The site on the ribonuclease P protein component from Eubacteriales posed a mixed chemical problem. Exposed hydrophobic side chains lay among backbone groups available for hydrogen bonding, with lysine-rich loops alongside, so a binder had to cover a nonpolar surface while accommodating its polar, positively charged surroundings.

Target sequence: MKKMKTLKKNYEFQNVLNKGKFYIGKQITIYIAENKQSTNRFGIAVSKKTCNAVKRNHIKRKIRENYRLIQEQLKQGYNIVFLWNKKVPVEQVNFHIIRSDMEKSFTKAGLL

Starting minibinder, 71 residues: DEEEEEEESLLSILANVMKNLKSQIDEVSVEEIINAVETILDFLLDSGVPESKVKKFYEDFLEFLKELLSQ

The two are predicted to dock like this:
Amino acid sequence: MKKMKTLKKNYEFQNVLNKGKFYIGKQITIYIAENKQSTNRFGIAVSKKTCNAVKRNHIKRKIRENYRLIQEQLKQGYNIVFLWNKKVPVEQVNFHIIRSDMEKSFTKAGLL
Amino acid sequence: DEEEEEEESLLSILANVMKNLKSQIDEVSVEEIINAVETILDFLLDSGVPESKVKKFYEDFLEFLKELLSQ
């Protein structure tokens, strides 16, 4: 399984928000923008206003594991940003709901 | 001027949000739309965008949403 490539800098996230299409899921909102490279890159944003760092990392881990399992099925050449939806309580984070959000969004975007 | 560059970037993000919402308005509830946009705005705040500019963004979005729903 190939190593997951990430977005690093804030401007990379903002570029995706500027140019990408977004898809509203139950637990996450997903931005997808074409890049001009041979691989996908992703980033995860969980607002500091949502919860403390431990809880934010818990959410990020669920999103990252979902992405790890789906990534090789995706068409390449995209930058992807996952945003944790504000009103969803941390304790309700659900691996399978996130998976469904990803499958629906990536299908609509043509990556699946 | 840093403030002008930041404002132009925000306007571009808002325009993109408006464009994307037109295709999704019939698939998700109004509450889900508002929640998603508020999530985007929280990310902008965390990124260092001034609260006053985020508030203006939100006000412009709400006016757009009202117009969109009236169609």

All structures and outcomes described here were predicted computationally and, although plausible, have not been verified by experiment.

At the start, the binder's first helix ran along target Leu17, Asn18 and Phe22. A loop passed target Ile24, and the second helix extended past target Lys86 toward Phe13 and Lys48. Each design was made from, and compared with, the best one so far, termed the baseline. Swaps always refer to binder residues.

## Design 1: E27D

Against the target, the E27D form was predicted to perform on a par with the starting baseline. Binder Glu27, late in the first helix, formed a salt bridge with target Lys108, and the shorter aspartate preserved it. The pairing apparently tolerated either length of acid. The swap was not kept.

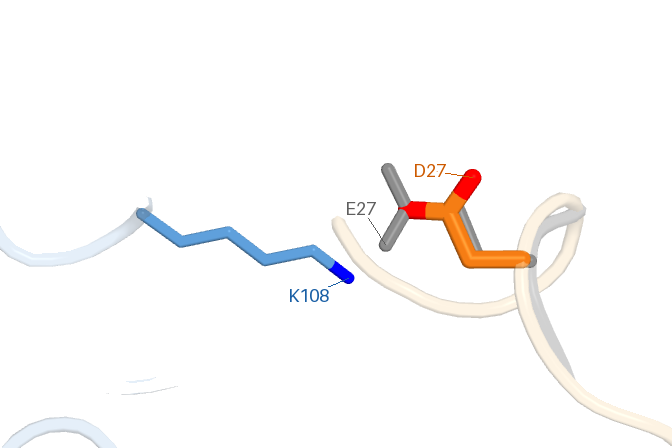
E27D and target Lys108, with the old side chain in gray, the new one in orange and the target residue in blue. The close-ups each come from a single predicted structure, whose polar contacts are dashed; some don't hold up in repeat predictions, and the text doesn't count them.

## Design 2: T39M

With T39M, the binder was expected to bind the target worse. Thr39, in the second helix, lay against target Leu83 and Asn85 and hydrogen-bonded to the Lys86 backbone. Methionine additionally reached target Thr29 and Trp84 but gave up that bond, and binder Gln24, Asn35 and Asp46 also lost hydrogen bonds, although Asn35 found another. The added packing seemingly did not repay these polar losses, and Thr39 stayed.

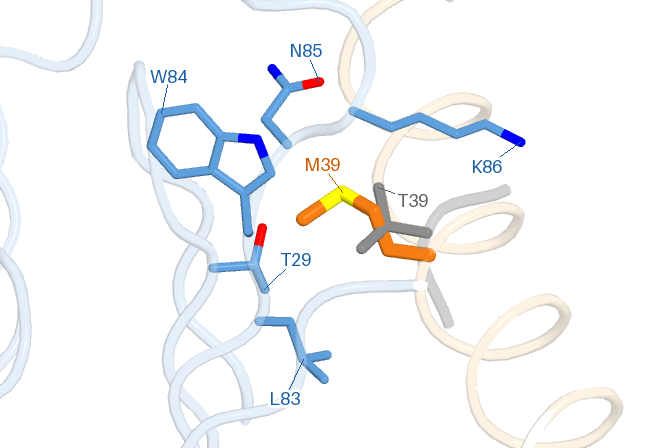
T39M with target Thr29, Leu83, Trp84, Asn85 and Lys86.

## Design 3: I33W

I33W, when placed in the baseline, shifted predicted binding unfavorably. Isoleucine and tryptophan at this second-helix position both only grazed target Ile24, while hydrogen bonds elsewhere to target Asn10 and the Ile24 and Lys86 backbones disappeared. The bulky ring may have disturbed the seating of the helices, and it was discarded.

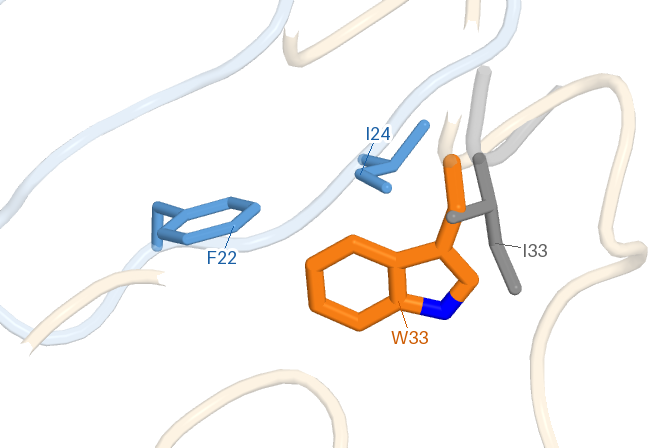
I33W near target Phe22 and Ile24.

## Design 4: S12G and S47M

The form carrying S12G and S47M performed better than the baseline in the prediction. In the first helix, glycine gave up the hydrogen bond from Ser12 to target Asn18. In the second, methionine replaced a hydrogen bond to target Asn10 with packing against Asn10 and Gln14. Broader coverage of that target helix was a plausible source of the gain, but neither swap was tested alone. Both entered the baseline.

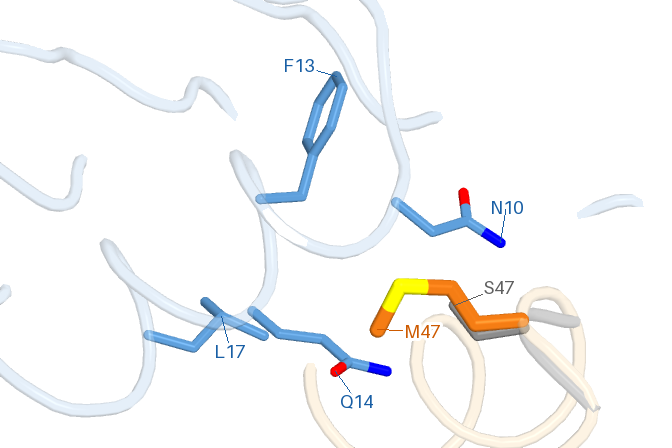
S47M with target Asn10, Phe13, Gln14 and Leu17.

## Design 5: F43V

With F43V made, the binder was predicted to bind about equally well. Phe43, in the second helix, covered target Phe13, Leu17, Ala45 and Leu83, whereas valine reached only Ala45. However, binder Met47 now met target Phe13, and binder Asp42 gained a salt bridge to target Lys49, which may have offset the loss. The baseline retained Phe43.

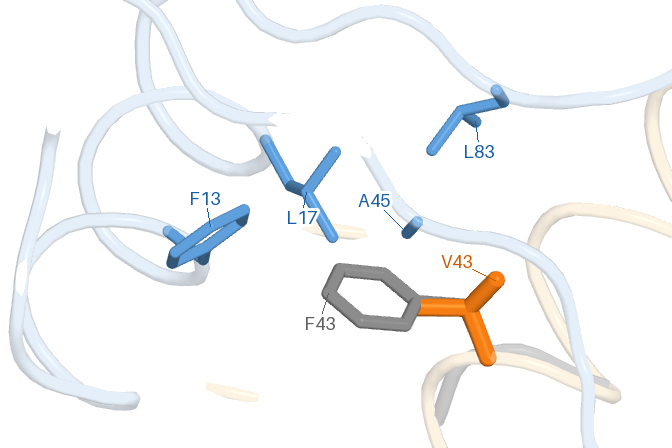
F43V with target Phe13, Leu17, Ala45 and Leu83.

## Design 6: V28Y

Introducing V28Y moved computed binding in a favorable direction. Val28, in the loop between the helices, rested against target Ile24. Tyrosine kept that contact and added a hydrogen bond to the Ile24 backbone, while binder Asn16 gained contact with target Lys19. A ring bearing a hydroxyl probably suited a strand that offered both nonpolar surface and a backbone partner. Tyr28 was carried forward.

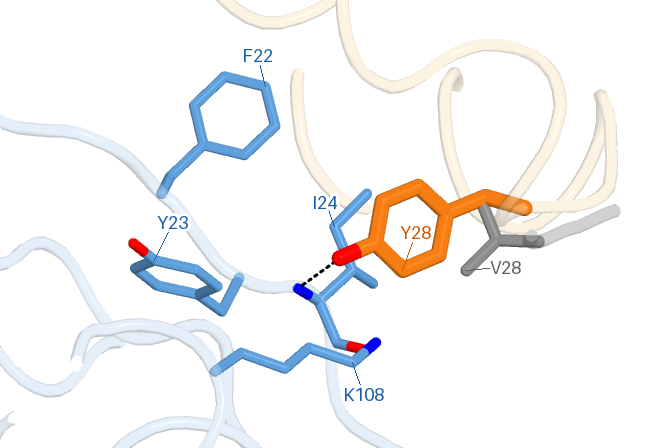
V28Y with target Phe22, Tyr23, Ile24 and Lys108.

## Design 7: N20Q and A36M

The N20Q and A36M form was modelled as roughly level with the baseline. In the first helix, Gln20 kept the hydrogen bond to the target Phe22 backbone but lost the one to Gly20. In the second, Met36 extended alanine's contact with target Ile24 to Phe22 and Thr29. Binder Val17 and Gln24 each lost an interaction with target Phe22, so gains and losses may have cancelled. The pair was not adopted.

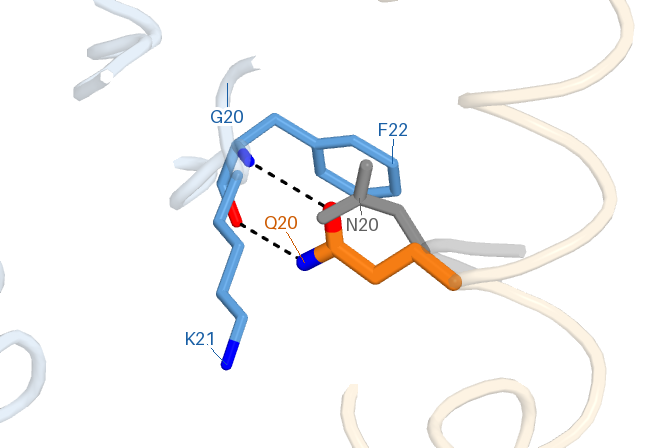
N20Q with target Gly20, Lys21 and Phe22.

## Design 8: V17I and E27D

Given V17I and E27D, the binder was expected to bind about as well as before. Isoleucine lay against target Phe22 as valine had, and aspartate maintained the salt bridge to target Lys108. These conservative first-helix swaps preserved the existing chemistry, and the baseline stood.

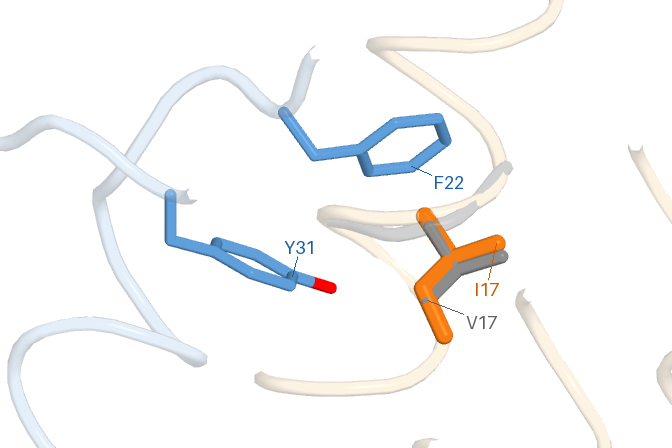
V17I with target Phe22 and Tyr31.

## Design 9: N16H, E32D, E38M and F43R

Together, N16H, E32D, E38M and F43R shifted predicted binding sharply for the worse. Binder Asn16 had hydrogen-bonded to the backbone of target Leu17 and Gly20, and binder Phe43 had covered a hydrophobic patch, while the two glutamates were peripheral. The variant could not be placed reliably on the target, so its contacts were unknown. A charge on the nonpolar patch or disrupted backbone bonding could have been responsible. None of the swaps was kept.

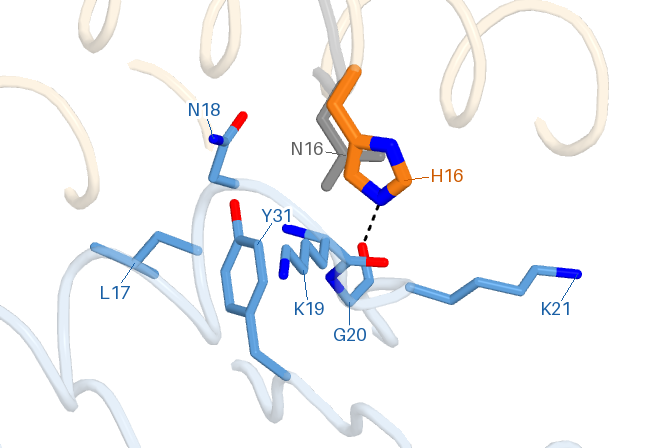
N16H with nearby target residues, including Leu17, Asn18, Lys19 and Gly20.

## Design 10: E27D, A36V, I40T and M47S

The form with E27D, A36V, I40T and M47S was predicted to perform far worse than the baseline. Asp27 kept its salt bridge, and Val36 added contact with target Thr29. Thr40 traded packing against target Tyr31 for a hydrogen bond, and binder Ser47 replaced methionine's packing with a bond to target Gln14. Making two nonpolar second-helix contacts smaller and polar probably cost more than the bonds returned, though individual effects were unresolved. The set was dropped.

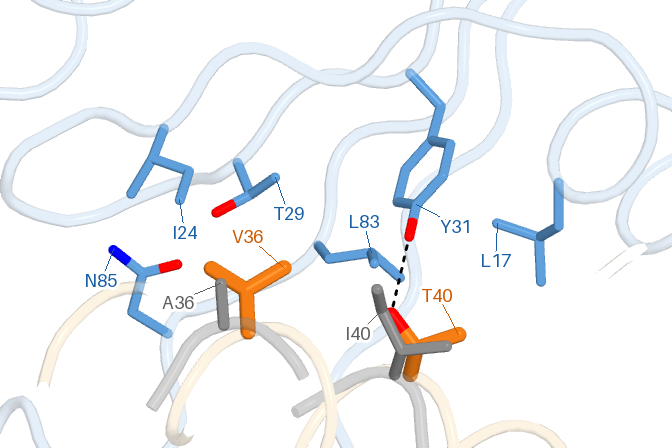
A36V and I40T with target residues including Ile24, Thr29 and Tyr31.

## Design 11: N35W and L44W

With N35W and L44W in the second helix, the binder was computed to bind far worse. Trp35 lay against target Lys87 just as asparagine had, and Trp44 lost leucine's marginal contact with target Leu17. The first helix also lost interactions with target Asn18 and Lys21. These modest changes did not explain so large a decline, and the baseline was unchanged.

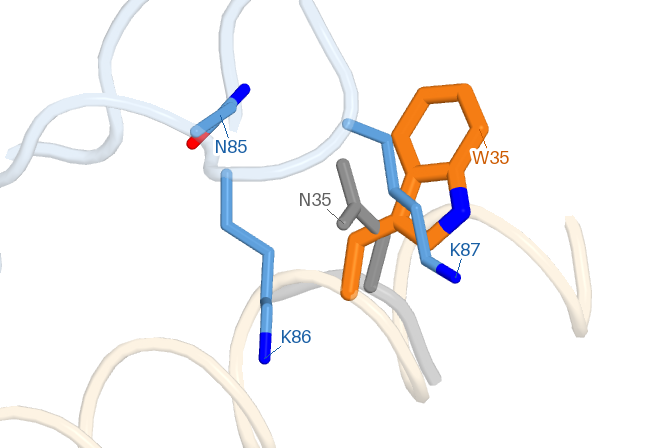
N35W with target Asn85, Lys86 and Lys87.

## Design 12: Y28R, E32S, E38V and D46N

Y28R, E32S, E38V and D46N, placed in the baseline, greatly weakened predicted binding. Arg28 kept the interactions with target Ile24 but brought positive charge close to Lys108. Asn46 bonded to target Ser47 and lost aspartate's hold on Lys48. Ser32 remained peripheral, and Val38 met target Lys86. Removing three acids while adding an arginine probably suited this lysine-rich surface poorly. All four were rejected.

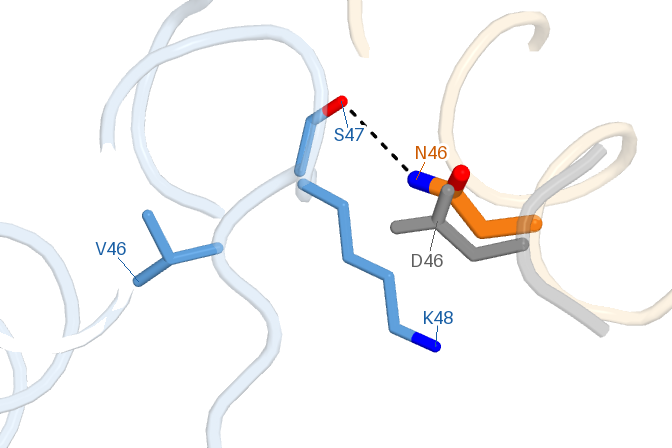
D46N with target Val46, Ser47 and Lys48.

## Design 13: V17I

The V17I form performed comparably to the baseline in the model. Both branched side chains contacted target Phe22 from the first helix, and the extra carbon brought no evident advantage by itself. The baseline kept valine.

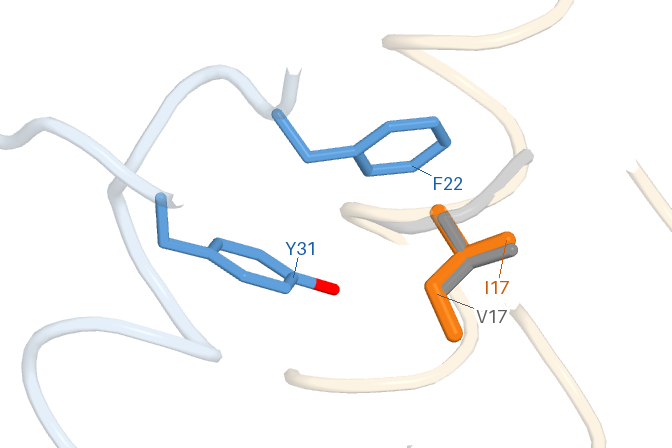
V17I beside target Phe22 and Tyr31.

## Design 14: S9L, N20Q, F43L and L44F

After S9L, N20Q, F43L and L44F, the binder was expected to bind less well. Leu9, in the first helix, exchanged hydrogen bonds to target Asn18 for packing against Gln14, while binder Gln20 preserved asparagine's contacts. Leu43 touched target Ala45 and Ser47 but no longer Phe13, Leu17 or Leu83, and binder Phe44 found no lasting partner. Binder Ile40 also left target Tyr31. Thinner hydrophobic coverage may have contributed, and the design was set aside.

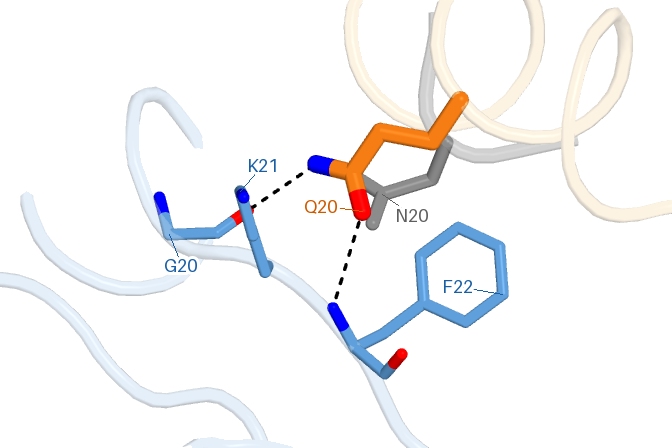
N20Q alongside target Gly20, Lys21 and Phe22.

## Design 15: I33L, N35D, T39S and L45E

Placing I33L, N35D, T39S and L45E in the second helix shifted modelled binding unfavorably. Asp35 and Glu45 formed new salt bridges with target Lys87 and Lys49, respectively. Ser39 kept the bond to the target Lys86 backbone while its packing moved from Asn85 to Leu83, and binder Leu33 stayed marginal. The contacts did not account for the decline, although exposed salt bridges often yield little in water. The swaps were not retained.

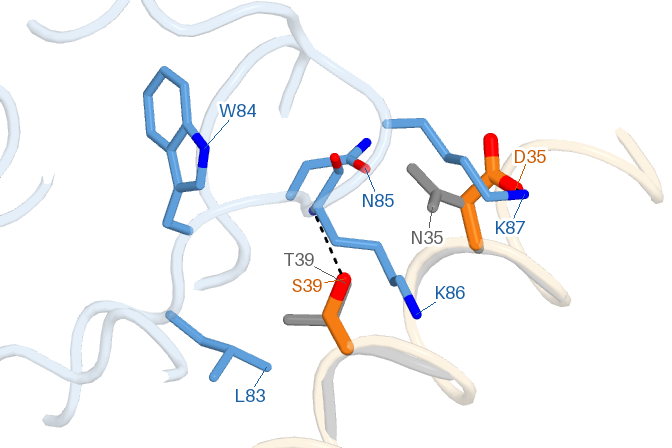
T39S and N35D with target Leu83 through Lys87.

## Design 16: I13T, L21F, Q24E and D46W

The I13T, L21F, Q24E and D46W form fared far worse than the baseline in the prediction. Thr13 replaced packing against target Leu17 and Asn18 with hydrogen bonds to Asn18, and binder Phe21 reached target Ile24 as well as Phe22. Glu24 gained a salt bridge to target Lys21, but both it and binder Asn20 lacked the former bonds to the target Phe22 backbone. Trp46 likewise lost the bond to the target Lys48 backbone. These losses plausibly outweighed the new contacts, and the baseline remained.

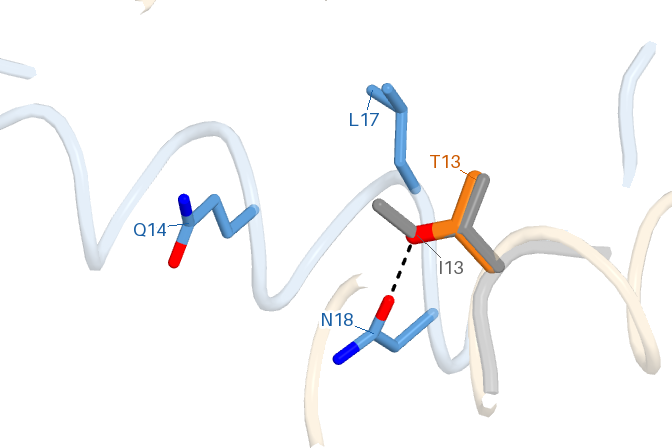
I13T with target Gln14, Leu17 and Asn18.

## Design 17: S9L, N20Q, L21V and T39S

With S9L, N20Q, L21V and T39S, the binder was predicted to bind about equally well. Gln20 lacked asparagine's bonds to the target backbone, and Val21 largely withdrew from target Phe22. Conversely, Leu9 settled against target Gln14 and Asn18, Ser39 retained the bond to target Lys86, and binder Ile40 reached target Phe22. The changes appeared to balance, and none was carried forward.

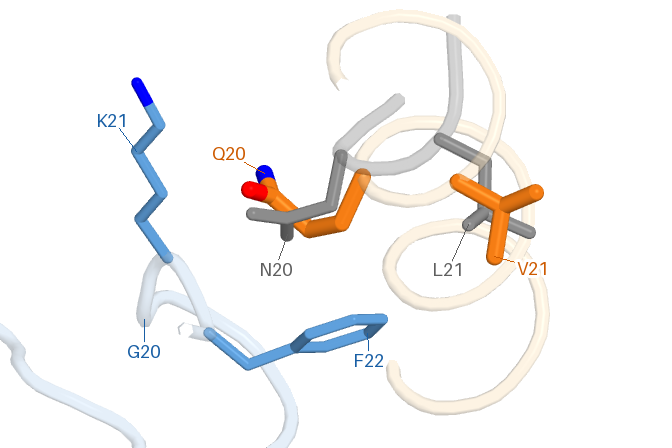
N20Q and L21V with target Gly20, Lys21 and Phe22.

## Design 18: V17I, N20Q, Q24K and A36M

V17I, N20Q, Q24K and A36M together shifted predicted binding favorably. Gln20 kept the bonds to the target Gly20 and Phe22 backbones. Lys24 preserved glutamine's bond to target Phe22 and also lay against that residue. Met36 spread from target Ile24 to Phe22 and Thr29, while binder Ile17 only brushed target Phe22 and Tyr31. The swaps other than Q24K had been neutral in Designs 7 and 13, suggesting that lysine contributed, possibly only in combination. All four entered the baseline.

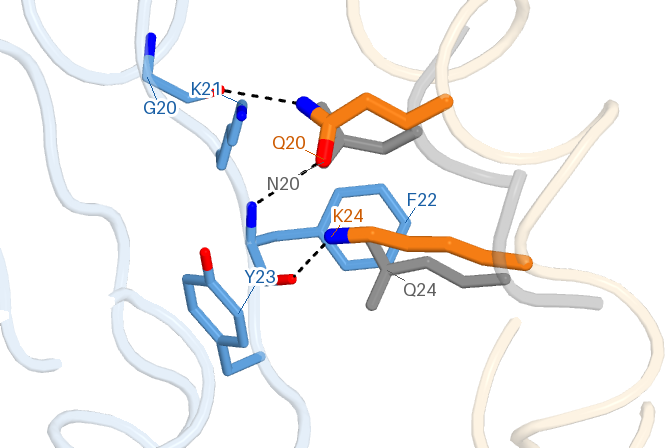
N20Q and Q24K with target Gly20, Lys21, Phe22 and Tyr23.

## Design 19: E3Y and L44F

The E3Y and L44F form was computed to perform on a par with the baseline. Position 3, early in the first helix, had no persistent target contact with either side chain. Phe44 engaged target Gln14 more fully than leucine had, but binder Phe43 lost target Phe13, among other apparently offsetting changes. Neither swap was kept.

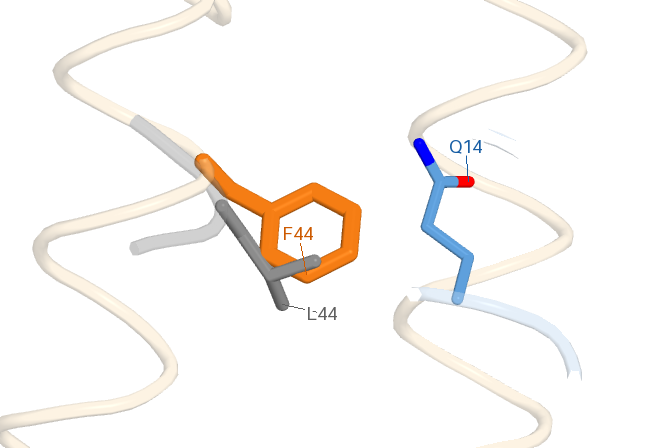
L44F with target Gln14.

## The resulting binder and the target's preferences

Design 18 was the best overall and was predicted to bind far better than the start. It carried S12G, V17I, N20Q, Q24K, V28Y, A36M and S47M.

Final sequence: DEEEEEEESLLGILANIMKQLKSKIDEYSVEEIINMVETILDFLLDMGVPESKVKKFYEDFLEFLKELLSQ

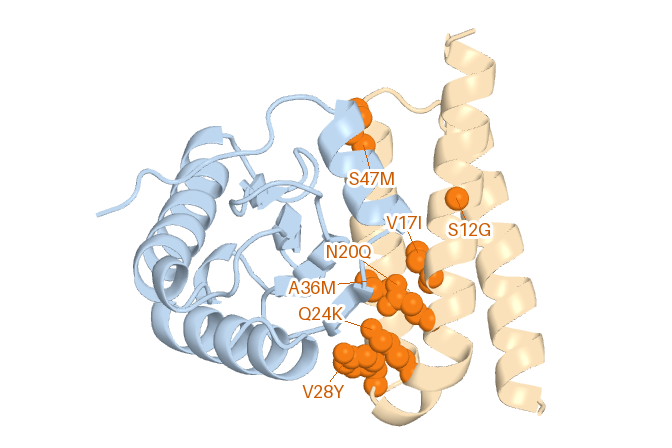
The final complex, with the target in pale blue, the binder in pale orange and side chains that differ from the start as orange spheres.

The predictions favored side chains able to hydrogen-bond to the target's backbone. Binder Asn16, Gln20, Lys24 and Tyr28 followed the target from Leu17 to Ile24, each combining such bonding with packing. Binder Thr39 and Asp46 held the backbone at target Lys86 and Lys48, and binder Asp42 supplied an acid for the Lys86 side chain.

They also favored nonpolar coverage by binder Ile13 over target Leu17, Leu21 and Met36 around target Phe22, Ile40 at target Tyr31, and Met47 along target Asn10 and Gln14. Position 43 appeared to suit a hydrophobic residue, with valine tolerated in place of phenylalanine.

The predictions disfavored methionine at binder position 39 and tryptophan at 33, as well as every combination containing a new tryptophan. On the less direct evidence of grouped swaps, they also argued against making positions 13, 40 or 43 polar, stripping acids from the second helix, or giving up backbone hydrogen bonds in exchange for salt bridges.